User: The target is ketosteroid isomerase from a Gammaproteobacteria bacterium: MMSIEENKKLIKKVLARGLDVMEFLDEDAVWVIPGFGTYRGKQDIYAKLLAPTEKLMESMGSSVITNIIAEGDYVVVESYAKDRMTKSGKPYNNTYCQVYKVVDGLVHEINEYADTAFAKDVFAGG
The starting design is a 65-residue minibinder: MKKRRKLVSLLMSKGNLEFIEEVLEDLKNGNVEKVNVYYDGKLHIITSYEDFKKLYEEFLKKLKQ
Where does it sit?

Advisor: Against a patch of target helices and loops. On the binder's first strand, S9 lies against target M22 and E23, and L11 against target L19, D20, Y46 and L50. The following loop reaches target E54 and E58, while binder F19 meets target R17. Binder Y38 rests on target M22 and Y46, and the backbone of binder Y39 to G41 hydrogen-bonds to that same Y46.

All structures and effects on binding here are computed predictions, not laboratory measurements. Each trial mutates the best binder so far, called the reference.

User: The first trial is Y38->F, on the second strand, where the tyrosine touches target M22 and Y46. Is it an upgrade?

Advisor: No, a predicted downgrade, and the variant cannot be placed reliably on the target. Phenylalanine lacks only the hydroxyl, which suggests that the ring's polar tip matters. The starting design remains the reference.

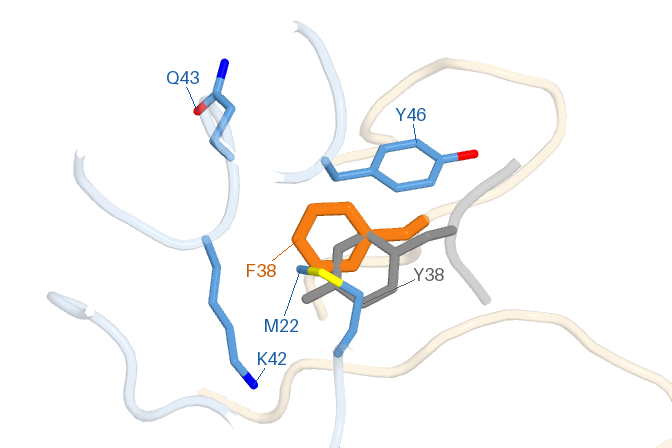
Y38->F, with the old side chain in gray, the new one in orange, and target M22, K42, Q43 and Y46 in blue. Here and below, any dashes link polar atoms that lie close in one sampled model; some don't hold up in repeat predictions, and the text doesn't count them.

User: In V8->T + Y38->L, the same tyrosine changes along with a first-strand valine that grazes target E23. Which binds more tightly, variant or reference?

Advisor: The reference is predicted to. The variant's placement is uncertain. Leucine may be a poor substitute for a broad ring with a polar tip, though the threonine could also contribute.

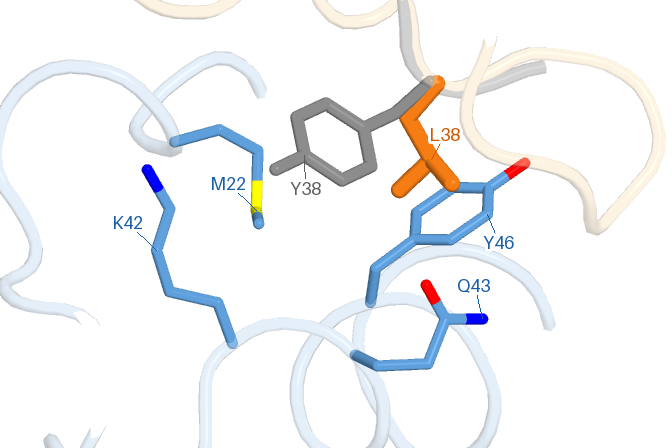
Y38->L, overlaid on the earlier design's pose, near target M22, K42 and Y46.

User: Binder G15, in the loop after the first strand, has no consistent target contact. Assess whether G15->F damages binding.

Advisor: It doesn't; predicted binding improves greatly. The ring settles against target L19, E54, M57, E58, S59 and M60, probably burying nonpolar surface that glycine leaves uncovered.

Binder K14 trades its salt bridge with target E58 for a hydrogen bond to the target's M57 backbone. Binder Y38 reaches target K42, and the binder's G41 backbone bonds to target Q43. Meanwhile, binder L11 and S13 let go of target L50 and E54, respectively. This variant becomes the reference.

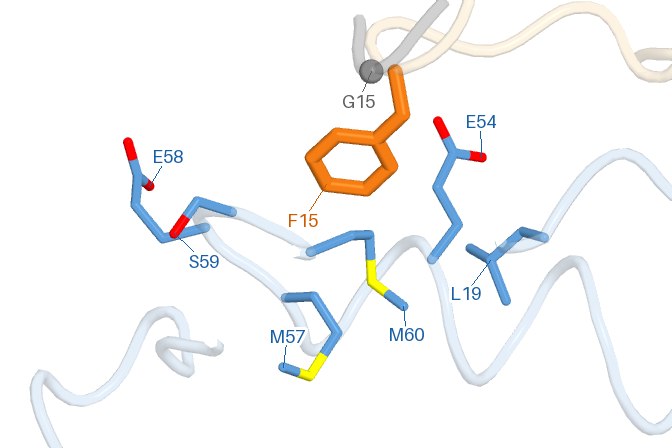
G15->F among target L19, E54, M57, E58, S59 and M60.

User: Binder L11 touches target L19, D20 and Y46, with a backbone hydrogen bond to D20. F19, on the binder's first helix, touches target R17. Should L11->R + F19->Y be considered a downgrade?

Advisor: Yes, a large predicted downgrade, with no dependable binding arrangement. Arginine may bring an unwelcome charge into a partly hydrophobic spot, but this trial cannot separate the mutations.

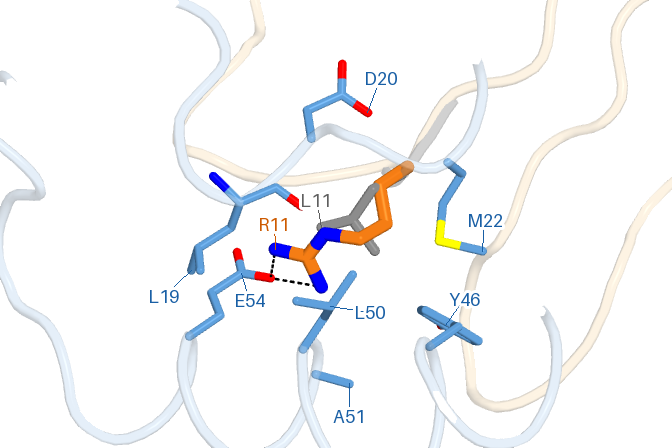
L11->R near target L19, D20, Y46, L50 and E54.

User: L11->K changes only that leucine, beside target L19, D20 and Y46. Is it an upgrade?

Advisor: No, it is modelled as a downgrade. Lysine keeps the leucine's contacts, reaches target L50 and forms a salt bridge with target E54, so contacts alone don't explain the loss. Partly burying a charge may cost more than the bridge returns.

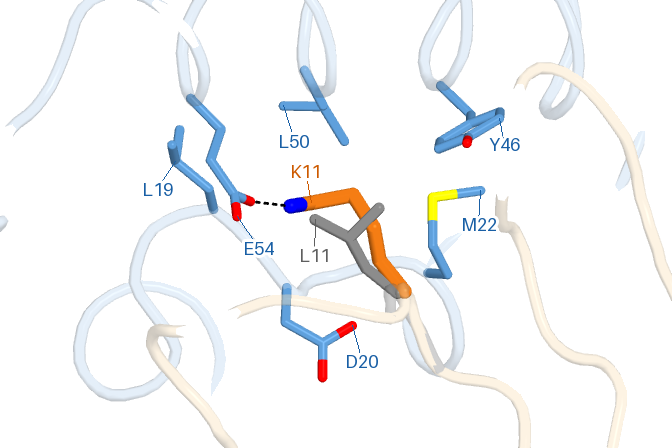
L11->K beside target L19, D20, Y46, L50 and E54.

User: Binder S9 lies against target M22 and E23. Compare S9->I with the reference: which binds more tightly?

Advisor: The reference, by a wide predicted margin. Isoleucine touches the same residues, but binder K14 loses its bond to the target's M57 backbone. A bulkier, nonpolar group may suit the edge of target E23 poorly and shift the binder.

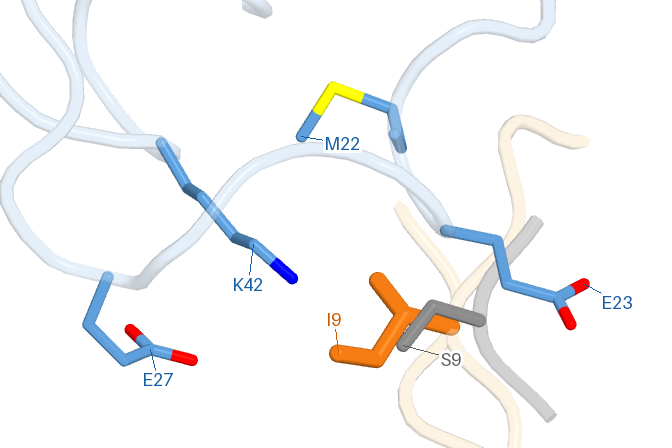
S9->I with target M22, E23, E27 and K42.

User: Binder Y38 now rests on target M22, K42 and Y46. Does Y38->R damage binding?

Advisor: It does; predicted binding suffers badly, and no convincing placement emerges. Losing the ring while putting a positive charge near target K42 is a plausible cause.

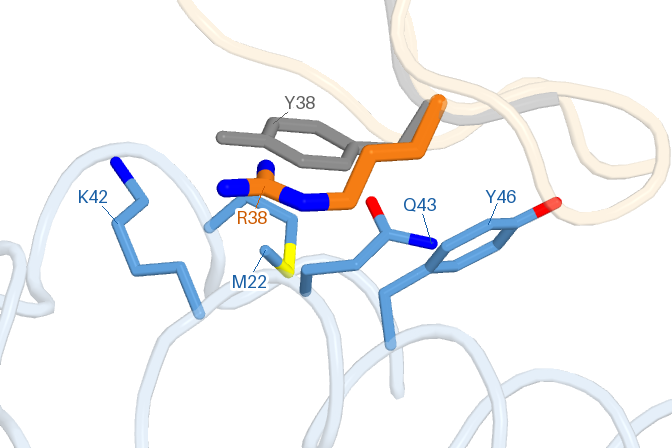
Y38->R, superimposed on the earlier design's pose, beside target M22, K42 and Y46.

User: Binder R5, in a loop, forms a salt bridge with target E23, and binder S9 touches target M22 and E23. Is R5->H + S9->M a downgrade?

Advisor: Yes, a steep one in the prediction. Histidine makes no lasting contact, and methionine keeps target E23 but loses M22, although binder K14 gains contact with target E54. The missing salt bridge, the longer nonpolar side chain, or both could be responsible.

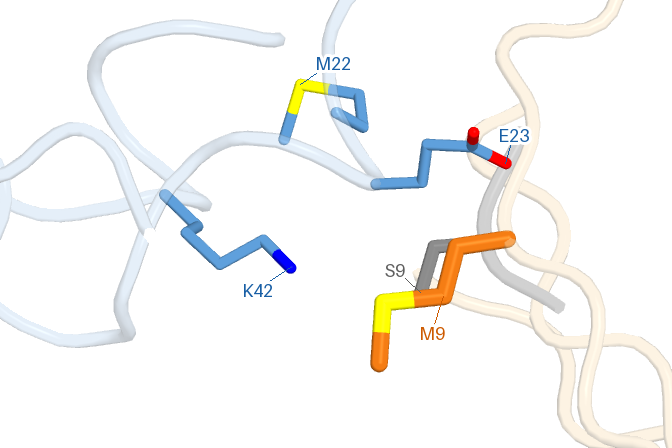
S9->M near target M22, E23 and K42.

User: Binder L11 meets target L19, D20 and Y46, while binder F15 covers target L19, E54 and M57 through M60. Is L11->F + F15->G an upgrade?

Advisor: No, a major computed downgrade. Binder F11 adds target L50, A51 and E54, and binder S9 hydrogen-bonds to target K42. However, glycine vacates the F15 patch, and binder K14 loses its bond to target M57. Those losses probably dominate, leaving the effect of F11 alone unknown.

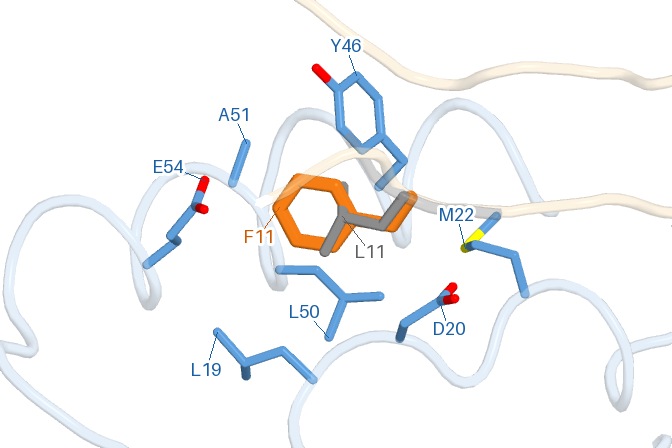
L11->F among target L19, D20, Y46, L50, A51 and E54.

User: S9->N + F19->Y alters the serine beside target M22 and E23 and the ring on target R17. Which binds more tightly, variant or reference?

Advisor: The variant is predicted to, and both mutations are carried forward. Asparagine keeps the serine's partners and shows a backbone hydrogen bond to target E23. Tyrosine stays on target R17, while binder Y38 slips off target K42. Polar groups may suit these charged neighbours, but neither mutation can be credited alone.

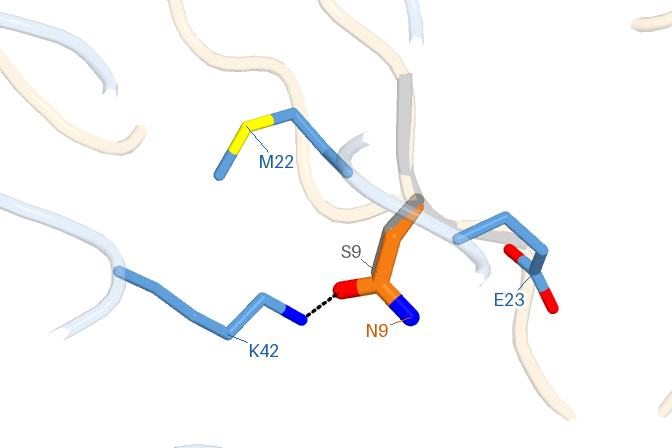
S9->N beside target M22, E23 and K42.

User: F15->G + L43->N replaces the ring against target M57 through M60 and a third-strand leucine that brushes target Q43. Assess whether it damages binding.

Advisor: It does; expected binding drops sharply, and the binder has no reliable position. Removing the ring is again the likeliest cause, though the change at binder position 43 may add to it.

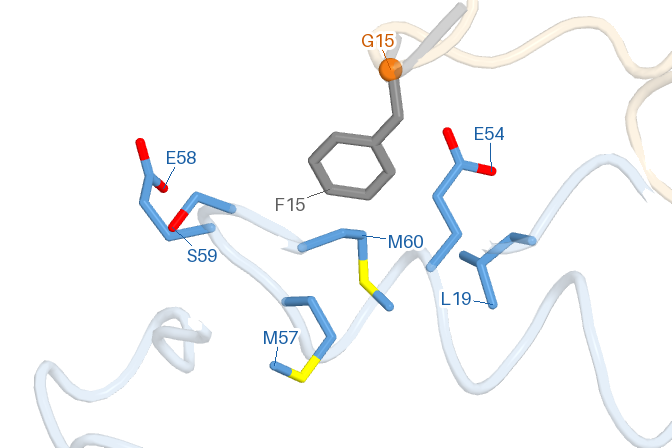
F15->G, laid over the earlier design's pose, with target L19, E54 and M57 through M60.

User: Binder N9 contacts target M22 and E23, and binder F15 covers the patch around target M57. Should N9->S + F15->N count as a downgrade?

Advisor: Yes, a large predicted downgrade. Serine retains the contacts at position 9, including the backbone hydrogen bond, but binder N15 only skims the patch. Binder S13 and K14 return to their starting contacts with target E54 and E58, while hydrogen bonds to target E54, M57 and Q43 disappear. This points toward the lost ring without isolating it.

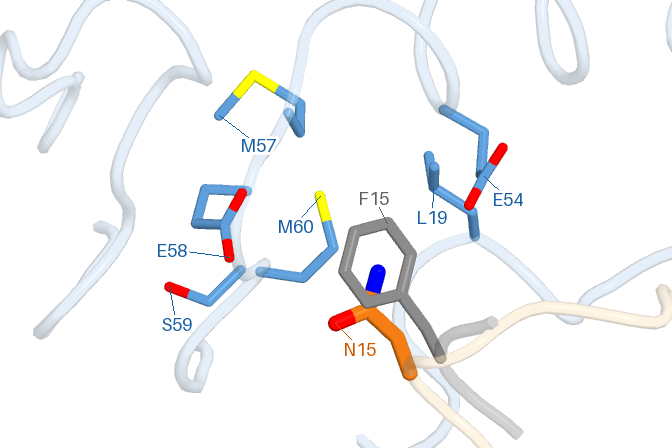
F15->N facing target L19, E54 and M57 through M60.

User: In the binder's loop, K14 hydrogen-bonds to the target's M57 backbone, and its own backbone bonds to target E54. It also sits near the like charge of target K87. Is K14->H an upgrade?

Advisor: No, a severe downgrade as modelled, with no trustworthy placement. Histidine should ease the repulsion, but may be too short and rigid to reach the target backbone as lysine does.

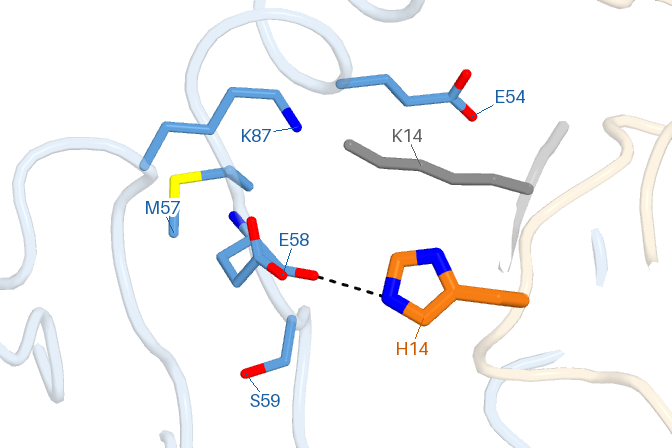
K14->H near target E54, M57, E58 and K87.

User: Binder L10, on the first strand, only brushes target D20 and M22. Which binds more tightly, L10->I or the reference?

Advisor: Neither; their predictions look equivalent, so the reference stays. Isoleucine just grazes target D20. Such a marginal contact probably tolerates a similar hydrophobic side chain.

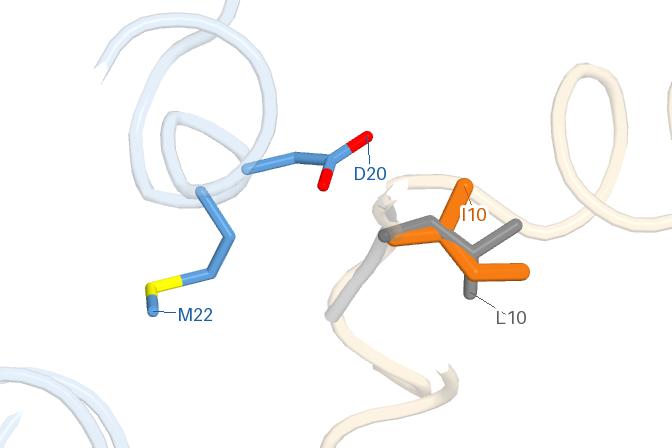
L10->I beside target D20 and M22.

User: Does F15->I, replacing the ring on target L19, E54 and M57 through M60, damage binding?

Advisor: It does; predicted binding suffers greatly, and the complex is uncertain. Hydrophobicity alone seems insufficient, and the patch probably prefers a broad, flat ring.

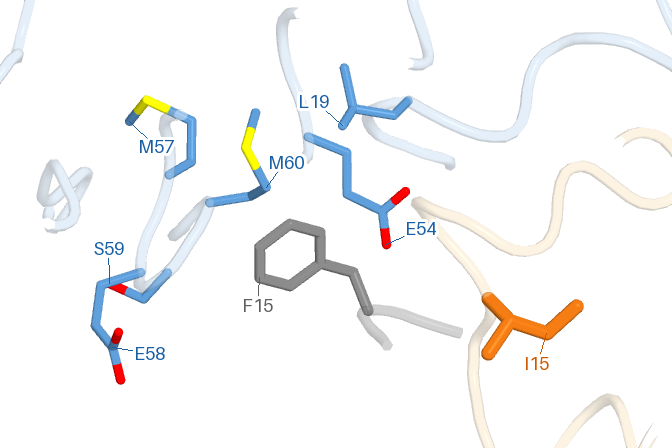
F15->I, overlaid on the earlier design's pose, among target L19, E54 and M57 through M60.

User: Binder L7, on the first strand, makes only glancing contact with target E23. Should L7->F be considered a downgrade?

Advisor: Yes, a large computed downgrade. The ring finds no steady partner. Binder N9 trades packing against target E23 for a backbone-to-backbone hydrogen bond, and binder G41 loses its bond to target Q43. Binder K14 and Y38 regain target E58 and K42, respectively. These scattered shifts suggest an indirect effect but don't explain its size.

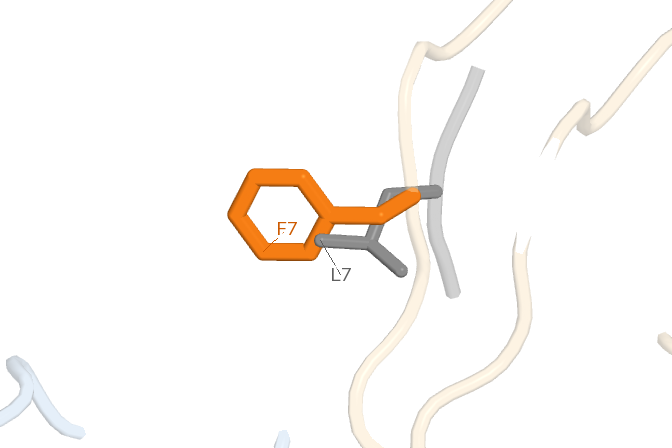
L7->F, with no target residue close enough to be drawn.

User: L7->A shrinks that same leucine at the fringe of target E23. Is it an upgrade?

Advisor: No, a large predicted downgrade, with no settled placement. Target contacts don't account for it. Since larger and smaller replacements both fare badly, leucine may support the binder's own fold.

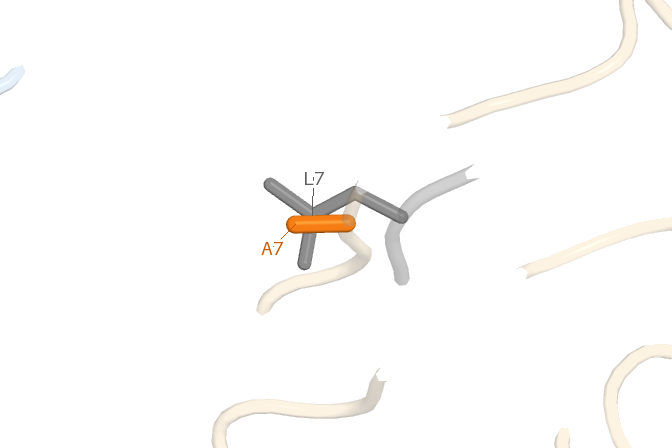
L7->A, with no target residue near enough to show.

User: Binder L11 now touches target D20 and Y46, and its backbone bonds to D20. Compare L11->M with the reference: which binds more tightly?

Advisor: The variant, according to the prediction, so it becomes the reference. Methionine keeps those contacts and extends to target L50 and E54, while binder Y38 regains target K42. It likely offers lysine's flexible reach without the cost of burying a charge.

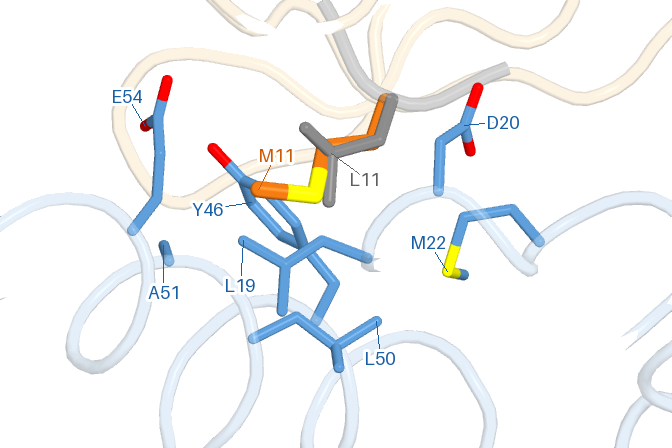
L11->M among target D20, Y46, L50 and E54.

User: Binder Y38 again touches target M22, K42 and Y46. Assess whether Y38->L alone damages binding.

Advisor: It does; modelled binding suffers heavily. Leucine keeps target M22 and Y46 but misses K42. Binder N9 loses its packing on target E23 and a hydrogen bond to target K42, and binder M11 loses target E54. The tyrosine may help seat the first strand as well as its own.

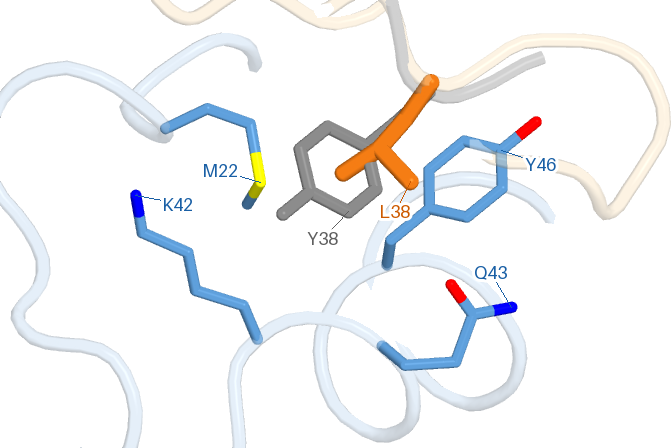
Y38->L beside target M22, K42, Q43 and Y46.

User: Which design is best overall?

Advisor: The one carrying S9->N + L11->M + G15->F + F19->Y. It is predicted to bind far better than the start, with a confidently modelled interface: MKKRRKLVNLMMSKFNLEYIEEVLEDLKNGNVEKVNVYYDGKLHIITSYEDFKKLYEEFLKKLKQ

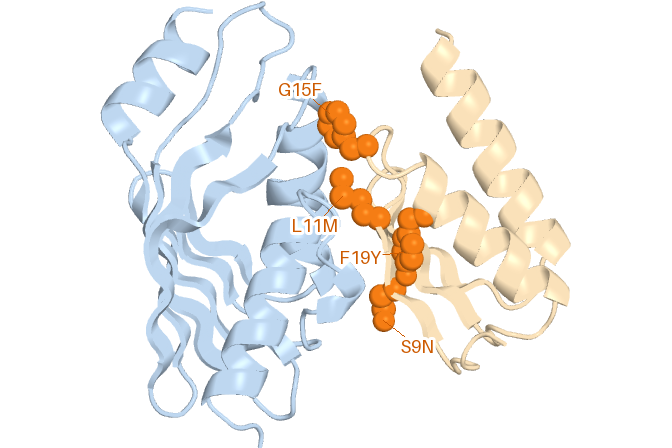
The final complex, with the target in pale blue, the binder in pale orange, and side chains that differ from the start as orange spheres.

User: What does this target want from a binder?

Advisor: The predictions most clearly favor phenylalanine at binder position 15, against target E54 and M57 through M60, with lysine at binder position 14 bonding to that loop's backbone. They favor flexible, uncharged methionine at binder position 11, spanning target D20, Y46, L50 and E54, and tyrosine at binder position 38 on target M22, K42 and Y46.

A compact polar residue seems to suit binder position 9, beside target M22 and E23, and an aromatic ring at binder position 19 meets target R17, though the gain from N9 and Y19 is seen only as a pair. Hydrogen bonds from the binder's backbone to target D20, Q43 and Y46 round out the interface.

The predictions argue against small or aliphatic residues at binder position 15, histidine at 14, positive charge at 11, bulky nonpolar groups at 9, and phenylalanine, leucine or arginine at 38. They also favor keeping binder L7, even though it hardly meets the target.